The antibody covered a patch formed by two helices and the short loop between them, where exposed hydrophobic side chains lay among charged ones. This surface belonged to the target, a telomere length regulation protein conserved domain-containing protein from flowering plants (Mesangiospermae).

Target sequence: MKCIAMHPEASAVAPALLDMIRSRAVSHHPEAYVRRSVLFAASCILIALHPSYVASSLIEGNQDVSTGLEWIRTWALHVAETDPDTECTSMAMTCLRLHSEMALQTSRALESADHSKA

Starting antibody Fv: VH: QVQLVESGGGVVQPGRSLRLSCASSGFTFSSVGMHWVRQPPGKGLEWVAFISYDGSNKYYSDSVKGRFTISRDNSKNTVYLQMNSLRAEDTALYYCARNGEGGGRRNRIGYWGQGTLVTVSS VL: EIVLTQSPSSLSASVQDRVTITCRASQVVQIFLAWFQQKPGKAPKLLIYAADILQSGVPSRFRGSGSGTDFTLTISSLQPEDFATYYCQQYYSYVWTFGGGTKVDIK

Predicted starting complex, target first:
Amino acid sequence: MKCIAMHPEASAVAPALLDMIRSRAVSHHPEAYVRRSVLFAASCILIALHPSYVASSLIEGNQDVSTGLEWIRTWALHVAETDPDTECTSMAMTCLRLHSEMALQTSRALESADHSKA
Amino acid sequence: QVQLVESGGGVVQPGRSLRLSCASSGFTFSSVGMHWVRQPPGKGLEWVAFISYDGSNKYYSDSVKGRFTISRDNSKNTVYLQMNSLRAEDTALYYCARNGEGGGRRNRIGYWGQGTLVTVSS
Amino acid sequence: EIVLTQSPSSLSASVQDRVTITCRASQVVQIFLAWFQQKPGKAPKLLIYAADILQSGVPSRFRGSGSGTDFTLTISSLQPEDFATYYCQQYYSYVWTFGGGTKVDIK
């Protein structure tokens, strides 16, 4: 299972990728290797997304990306709490760490945009 | 509806042993992890031990490692704490506690019993 | 072991005051931080888990925030039933630890 190639342009397709991840996650597949592949994909988009893109989306009043990211956080937390597969829970922990780093960097980007607006 | 009832506490001399039990009901016992947490009189909370839903993983605080053993019997919905080589500093109210739903180890403590008192004194 | 340091250790407040309690971890715990309330003679009660998620049945005046090492519990408008001791607890490591507690007394 390899990360989808995350190019500098990954941010432009982020809403579609987040929707795809959510769609596959809600199936709650009985096979652990399938659930692990969805967790891996979620981590890949969190690595590839640029925090300034997320911040720009919010400044423009578009909340699609931030809503998708919050859904991933909630889902990964549920996996860490409930999934019996230890690799799934380990991958969920990685996903949550990446989400926290994204949220921090997005907050910094929003601050920078606010000051330049001033 | 969730009930956790601890028993087995009492007064014992240092160096002796006690076994605590925690009988549970109102949930699927075999699907959640369980903790023992203690509180010395007038003091704060101290985590003691954890056992995973299936008993395959056990963790202990450094203060009890090597002296205490956590175990569970899923057929009886009961978790146990075997306490050996007891010391005065083990005096506390011992709580049984369960995780939230799910078999993950990194889960919050969602429910607590009312505790059983262990007093270790000469 | 991950040490959790709560501040303040005690405080006095009036009904309707805004109360803020902090918890600092000696190592990163991500979001795996819970808050408990304990009244005298009673077992602890879960208020907040995953840093900011309100447990079912807990009033919305309780709010958790933070990630990493620095966490805050806020009570937006203190009520008479909120006078208790509050503990933070990390569940990031498999050696769970509690903070030293913060006692909230009536002024």

Numbering runs sequentially along each chain rather than following an antibody scheme. All structures and binding effects were computed, not measured, and may be mistaken.

At the start, the light chain rested against target Leu77, Met93 and Leu96, and its Asp52 formed a salt bridge with target Arg73. The heavy chain's third binding loop, CDR-H3, gathered around target Glu81 and also reached Met93.

## Design 1: three light-chain loops

The first design carried light-chain Gln30Phe + Ala51Ser + Tyr94Asp. Gln30, in CDR-L1, had grazed target Met93 and Arg97, while the other two had made no lasting contact. The result was a predicted loss. The complex could not be modelled reliably, so contacts offered no explanation, and the starting antibody remained the parent.

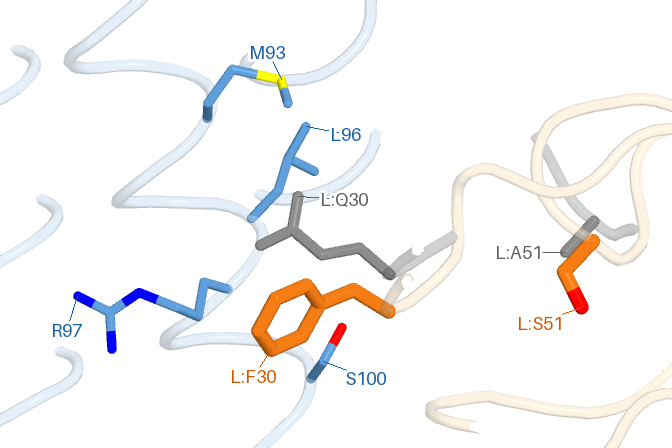
Light-chain Gln30Phe + Ala51Ser with target Met93, Leu96 and Arg97, showing old side chains in gray, new ones in orange and target residues in blue. In every panel, a dashed line is a polar contact in that particular model; a bond that most other predictions lack is treated as absent in the text.

## Design 2: CDR-H3 and CDR-L1

Heavy-chain Gly104Arg was combined with light-chain Gln30Ile + Phe32Tyr. Gly104 had shared a backbone-to-backbone hydrogen bond with target Glu81, and Phe32, near the peripheral Gln30, had packed against target Met93 and Leu96. A predicted loss followed, with no dependable pose. Arginine may have restricted the loop, or tyrosine's hydroxyl may have suited the hydrophobic patch poorly.

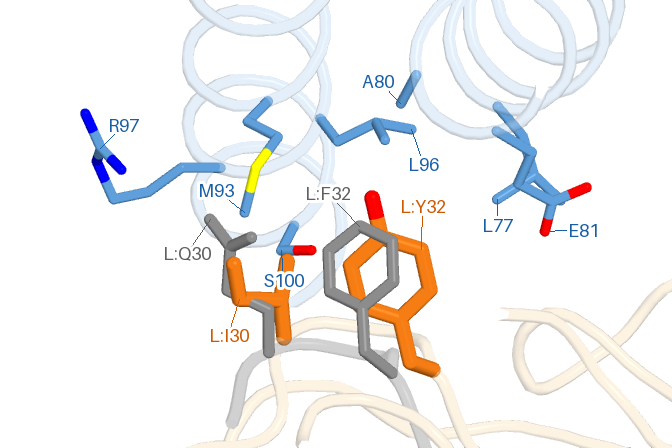
Light-chain Phe32Tyr + Gln30Ile with target Leu77, Met93, Leu96 and Arg97.

## Design 3: peripheral positions

This design joined heavy-chain Val32Ile + Arg105His to light-chain Tyr94Asp. Of the old residues, only Arg105 had reached the target, brushing Thr86. The combination gave a predicted loss. Its placement was uncertain, and such sparse original contacts did not explain why.

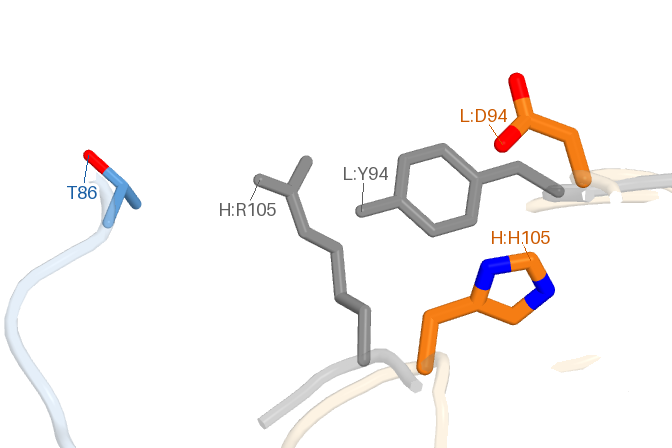
Heavy-chain Arg105His and light-chain Tyr94Asp with target Thr86.

## Design 4: two glycines and a glutamine

Heavy-chain Gly103Ala + Gly104Thr came with light-chain Gln30Trp. Gly103 had skimmed target Glu81 and Thr82, Gly104 had bonded to the Glu81 backbone, and Gln30 had lain beside target Met93 and Arg97. The outcome was a predicted loss, without a clear binding arrangement. Glycine permits unusual backbone angles, so replacing two together may have distorted CDR-H3, although the bulky tryptophan could also have contributed.

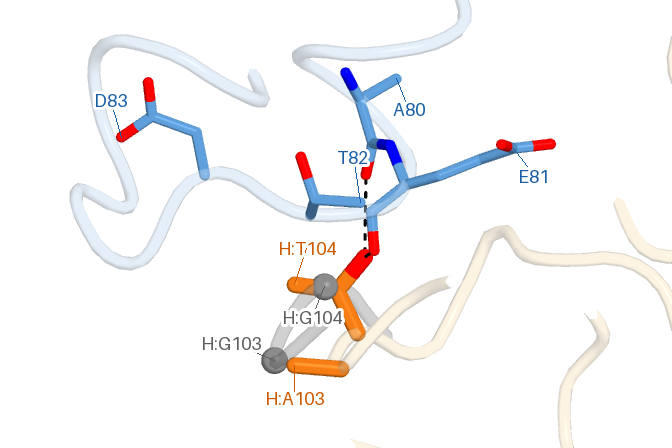
Heavy-chain Gly103Ala + Gly104Thr with target Ala80, Glu81, Thr82 and Asp83.

## Design 5: the CDR-L1 ring

Light-chain Phe32Leu alone replaced the ring that had rested on target Met93 and Leu96. It produced a predicted loss, and no new contacts could be trusted. Since leucine is also hydrophobic, the patch probably favored the size and flat face of phenylalanine.

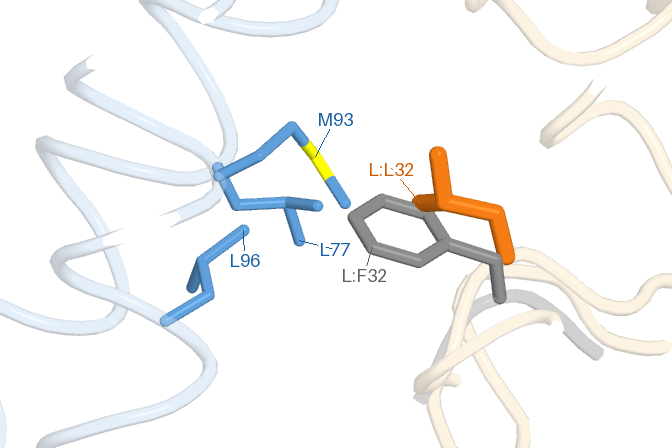
Light-chain Phe32Leu with target Leu77, Met93 and Leu96.

## Design 6: a CDR-H3 asparagine

Heavy-chain Asn107Arg changed a residue that had pressed against target Glu81 and hydrogen-bonded to its backbone. This was a predicted loss, with the pose unresolved. Arginine might seem a natural partner for glutamate, but heavy-chain Arg108 already supplied that salt bridge, and another long, positive side chain may have crowded the site.

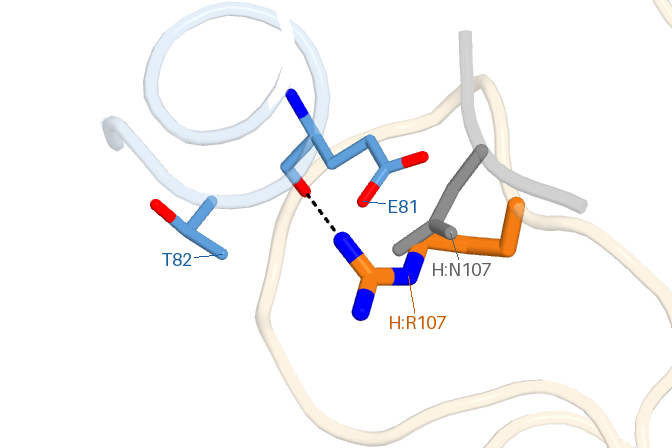
Heavy-chain Asn107Arg with target Glu81 and Thr82.

## Design 7: two valines

Heavy-chain Val32Ile + light-chain Val29Ile enlarged a residue in each chain's first binding loop. Neither valine had consistently touched the target. The pair brought a predicted loss and no reliable complex. Contacts did not account for it, though extra bulk could have disturbed packing beneath the loops. The starting antibody was still the parent.

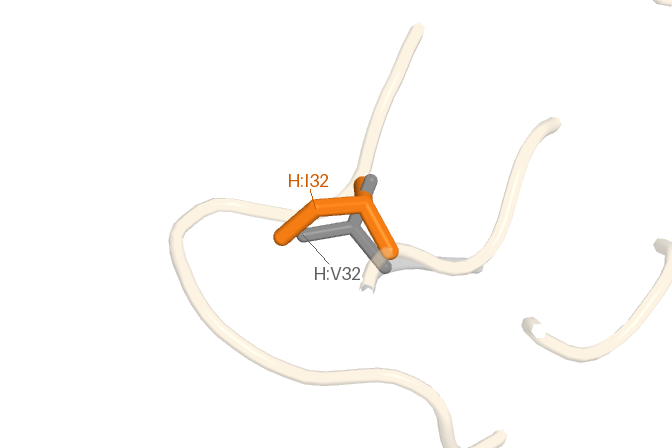
Heavy-chain Val32Ile laid onto the parent's pose, with no target residue close enough to draw.

## Design 8: three heavy-chain loops

The mutations were heavy-chain Ser31Lys + Tyr53His + Asn107Gly. Ser31 had lacked a stable contact, Tyr53 had brushed target Pro84, and Asn107 had held target Glu81. With a predicted gain, this design became the parent.

None of the new residues engaged the target steadily. Instead, light-chain Tyr49 now packed against target Leu77, and light-chain Tyr91 hydrogen-bonded to Glu81. Removing the side chain at heavy-chain 107 may have let the light chain settle closer. That would fit the loss with arginine there, but the three mutations were not tested separately.

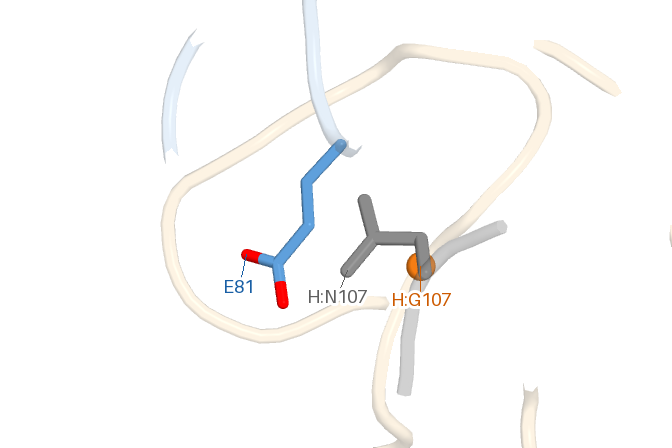
Heavy-chain Asn107Gly with target Glu81.

## Design 9: a CDR-L3 tyrosine

Light-chain Tyr91His replaced the tyrosine that had both leaned on target Glu81 and hydrogen-bonded to it. The mutation yielded a predicted gain and was kept. Histidine only grazed Glu81, but heavy-chain Glu101 and Arg106 gained packing against target Thr82 and Ala80, respectively. The smaller ring perhaps made room for CDR-H3, outweighing the lost hydrogen bond.

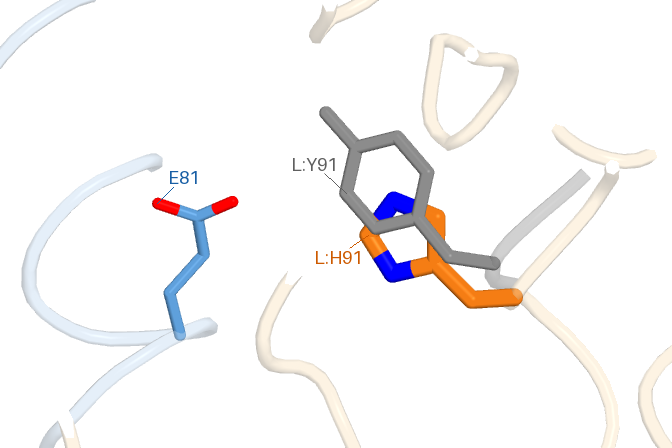
Light-chain Tyr91His with target Glu81.

## Design 10: a glycine and two aromatics

Heavy-chain Gly104Leu accompanied light-chain Phe32Gly + Tyr49Arg. In this parent, Gly104 had no persistent contact, Phe32 covered target Ala80, Met93 and Leu96, and the framework residue Tyr49 lay against target Leu77. The predicted loss was large, and no convincing pose emerged. Stripping two rings from the hydrophobic patch was the likeliest cause, though no single mutation could be blamed.

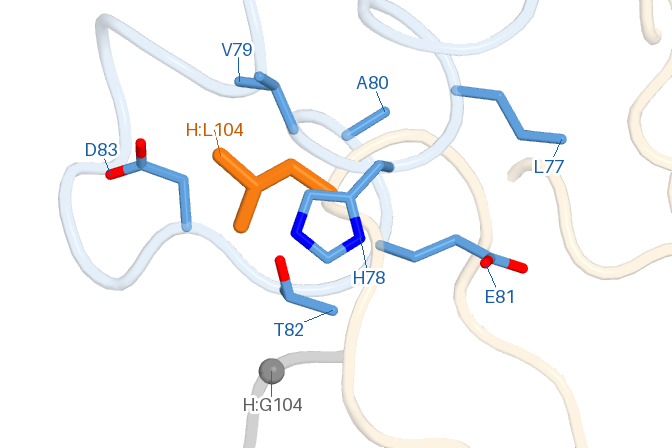
Heavy-chain Gly104Leu laid onto the parent's pose, with target Leu77 through Asp83.

## Design 11: a CDR-L2 alanine

Light-chain Ala50Gly removed a methyl group from a residue that had packed against target Leu77 and made a backbone hydrogen bond to target Arg73. A predicted gain made this the new parent.

Gly50 touched both only lightly, and heavy-chain Arg106 lost its contact with target Ala80. In exchange, light-chain Ile31 gained packing against Arg73 and Leu77, and light-chain Phe32 also reached Leu77. Trimming CDR-L2 apparently gave CDR-L1 better access to this helix.

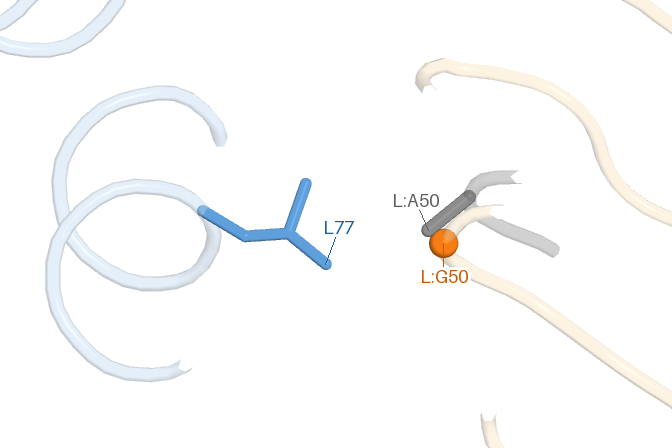
Light-chain Ala50Gly with target Leu77.

## Design 12: two light-chain charges

Light-chain Ile31Glu + His91Lys altered two packing residues: Ile31 had met target Arg73, Leu77 and Leu96, while His91 had by now settled against target Glu81. A large predicted loss resulted, leaving no trustworthy pose. Each new charge had an opposite charge nearby on the target, but placing glutamate against two leucines may have cost more than any salt bridge could repay.

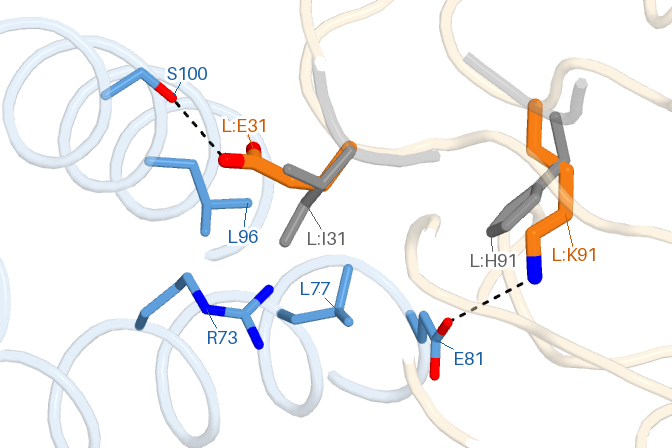
Light-chain Ile31Glu + His91Lys with target Arg73, Leu77, Glu81 and Leu96.

## Design 13: proline in CDR-L2

Light-chain Gly50Pro replaced the glycine that had skimmed target Arg73 and Leu77. On its own it caused a large predicted loss, and the antibody could not be placed with confidence. Proline adds bulk and constrains the backbone. Given that glycine had also outperformed alanine, this position seemed to need space, flexibility or both.

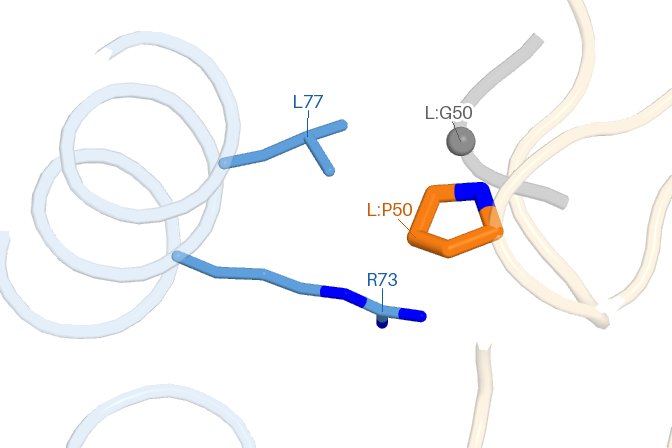
Light-chain Gly50Pro with target Arg73 and Leu77.

## Design 14: serine and tryptophan

Next came heavy-chain Gly102Ser + light-chain Ile31Trp. Gly102 had just reached target Thr82, and Ile31 had nestled among target Arg73, Leu77 and Leu96. The design showed a large predicted loss, with its contacts undetermined. Tryptophan was plausibly too big for the space isoleucine filled, although serine could also have reshaped CDR-H3.

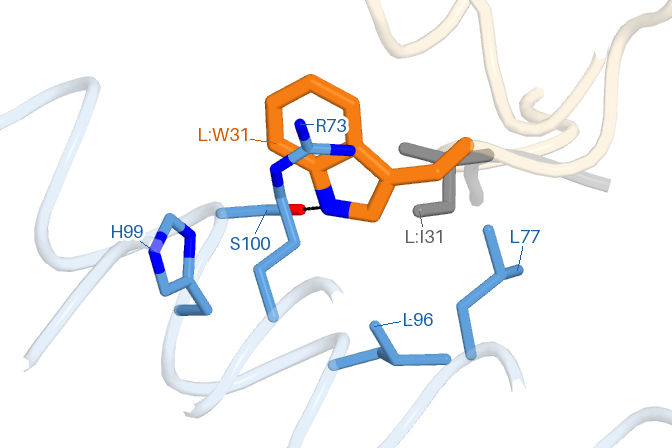
Light-chain Ile31Trp with target Arg73, Leu77, Leu96, His99 and Ser100.

## Design 15: two CDR-H3 glycines

In heavy-chain Gly100Ala + Gly104Asn, the first glycine had lacked regular contact and the second had brushed target Glu81 and Thr82. The pair earned a predicted gain and was carried forward.

Ala100 still had no steady partner, while Asn104 lightly touched target Glu81, Asp83 and Pro84. These faint contacts did not explain the gain. The mutations may have steadied a useful loop shape, since asparagine tolerates some glycine-like backbone angles better than the arginine, threonine and leucine tried earlier at 104.

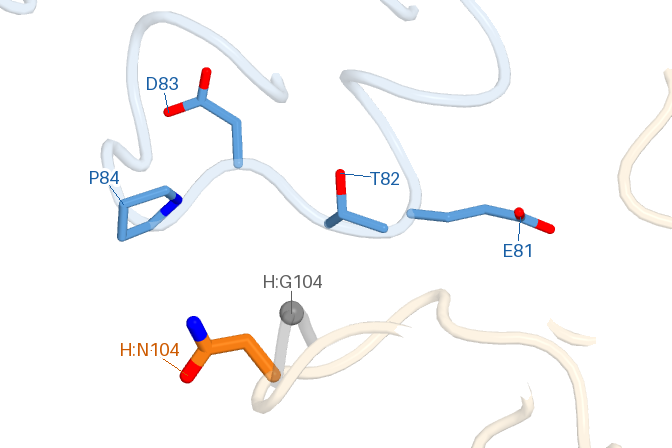
Heavy-chain Gly104Asn with target Glu81, Thr82, Asp83 and Pro84.

## Design 16: three polar contacts

Heavy-chain Glu101His + Arg108Lys were paired with light-chain Gln30Trp. In the parent, Glu101 hydrogen-bonded to target His78, Arg108 packed and formed a salt bridge with target Glu81, and Gln30 hydrogen-bonded to the backbone of target Met93. Together they gave a large predicted loss and no credible pose, so the parent stood. All three polar links may have suffered: even lysine, which keeps the charge, lacks arginine's flat, branched hydrogen-bonding group.

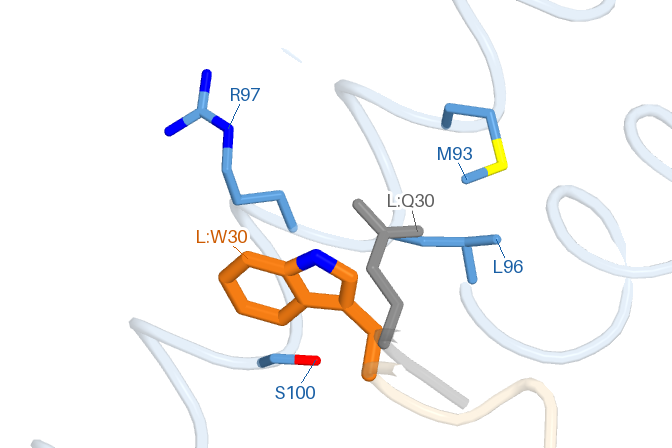
Light-chain Gln30Trp with target Met93, Leu96, Arg97 and Ser100.

## What the predictions favored

Design 15 was the best overall, a large predicted gain over the start, with an interface modelled at moderate confidence. It carried heavy-chain Ser31Lys + Tyr53His + Gly100Ala + Gly104Asn + Asn107Gly and light-chain Ala50Gly + Tyr91His.

Final sequence: VH: QVQLVESGGGVVQPGRSLRLSCASSGFTFSKVGMHWVRQPPGKGLEWVAFISHDGSNKYYSDSVKGRFTISRDNSKNTVYLQMNSLRAEDTALYYCARNAEGGNRRGRIGYWGQGTLVTVSS VL: EIVLTQSPSSLSASVQDRVTITCRASQVVQIFLAWFQQKPGKAPKLLIYGADILQSGVPSRFRGSGSGTDFTLTISSLQPEDFATYYCQQHYSYVWTFGGGTKVDIK

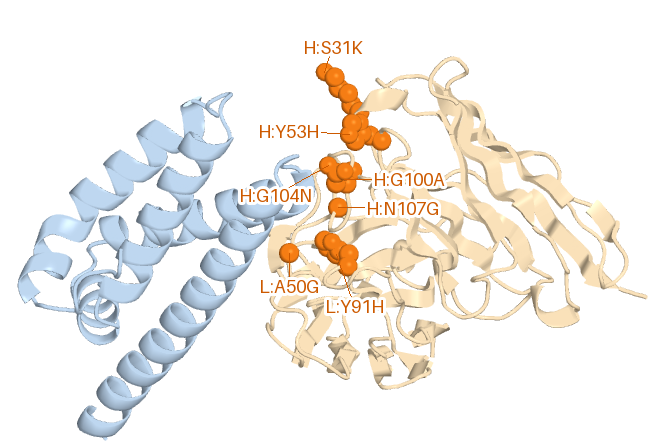
The whole final complex, with the target in pale blue, the antibody in pale orange and side chains that differ from the start as orange spheres.

The predictions favored closely fitted hydrophobic cover for target Leu77, Ala80, Met93 and Leu96. Light-chain Ile31 and Phe32 supplied a branched side chain and a flat ring, flanked by light-chain Tyr49 and Tyr92 and heavy-chain Arg106. Polar partners surrounded this patch: heavy-chain Arg108 and light-chain His91 for target Glu81, light-chain Asp52 for target Arg73, heavy-chain Glu101 for target His78, and light-chain Gln30 for the target's Met93 backbone.

Beside these anchors, the predictions preferred less bulk, with glycine at light-chain 50, histidine over tyrosine at light-chain 91 and, less certainly, glycine at heavy-chain 107. They argued against losing the ring at light-chain 32, proline at light-chain 50 and arginine at heavy-chain 107. On the weaker evidence of combined mutations, they also disfavored large aromatics at light-chain 30, acidic or oversized residues at light-chain 31, and replacing several polar partners at once.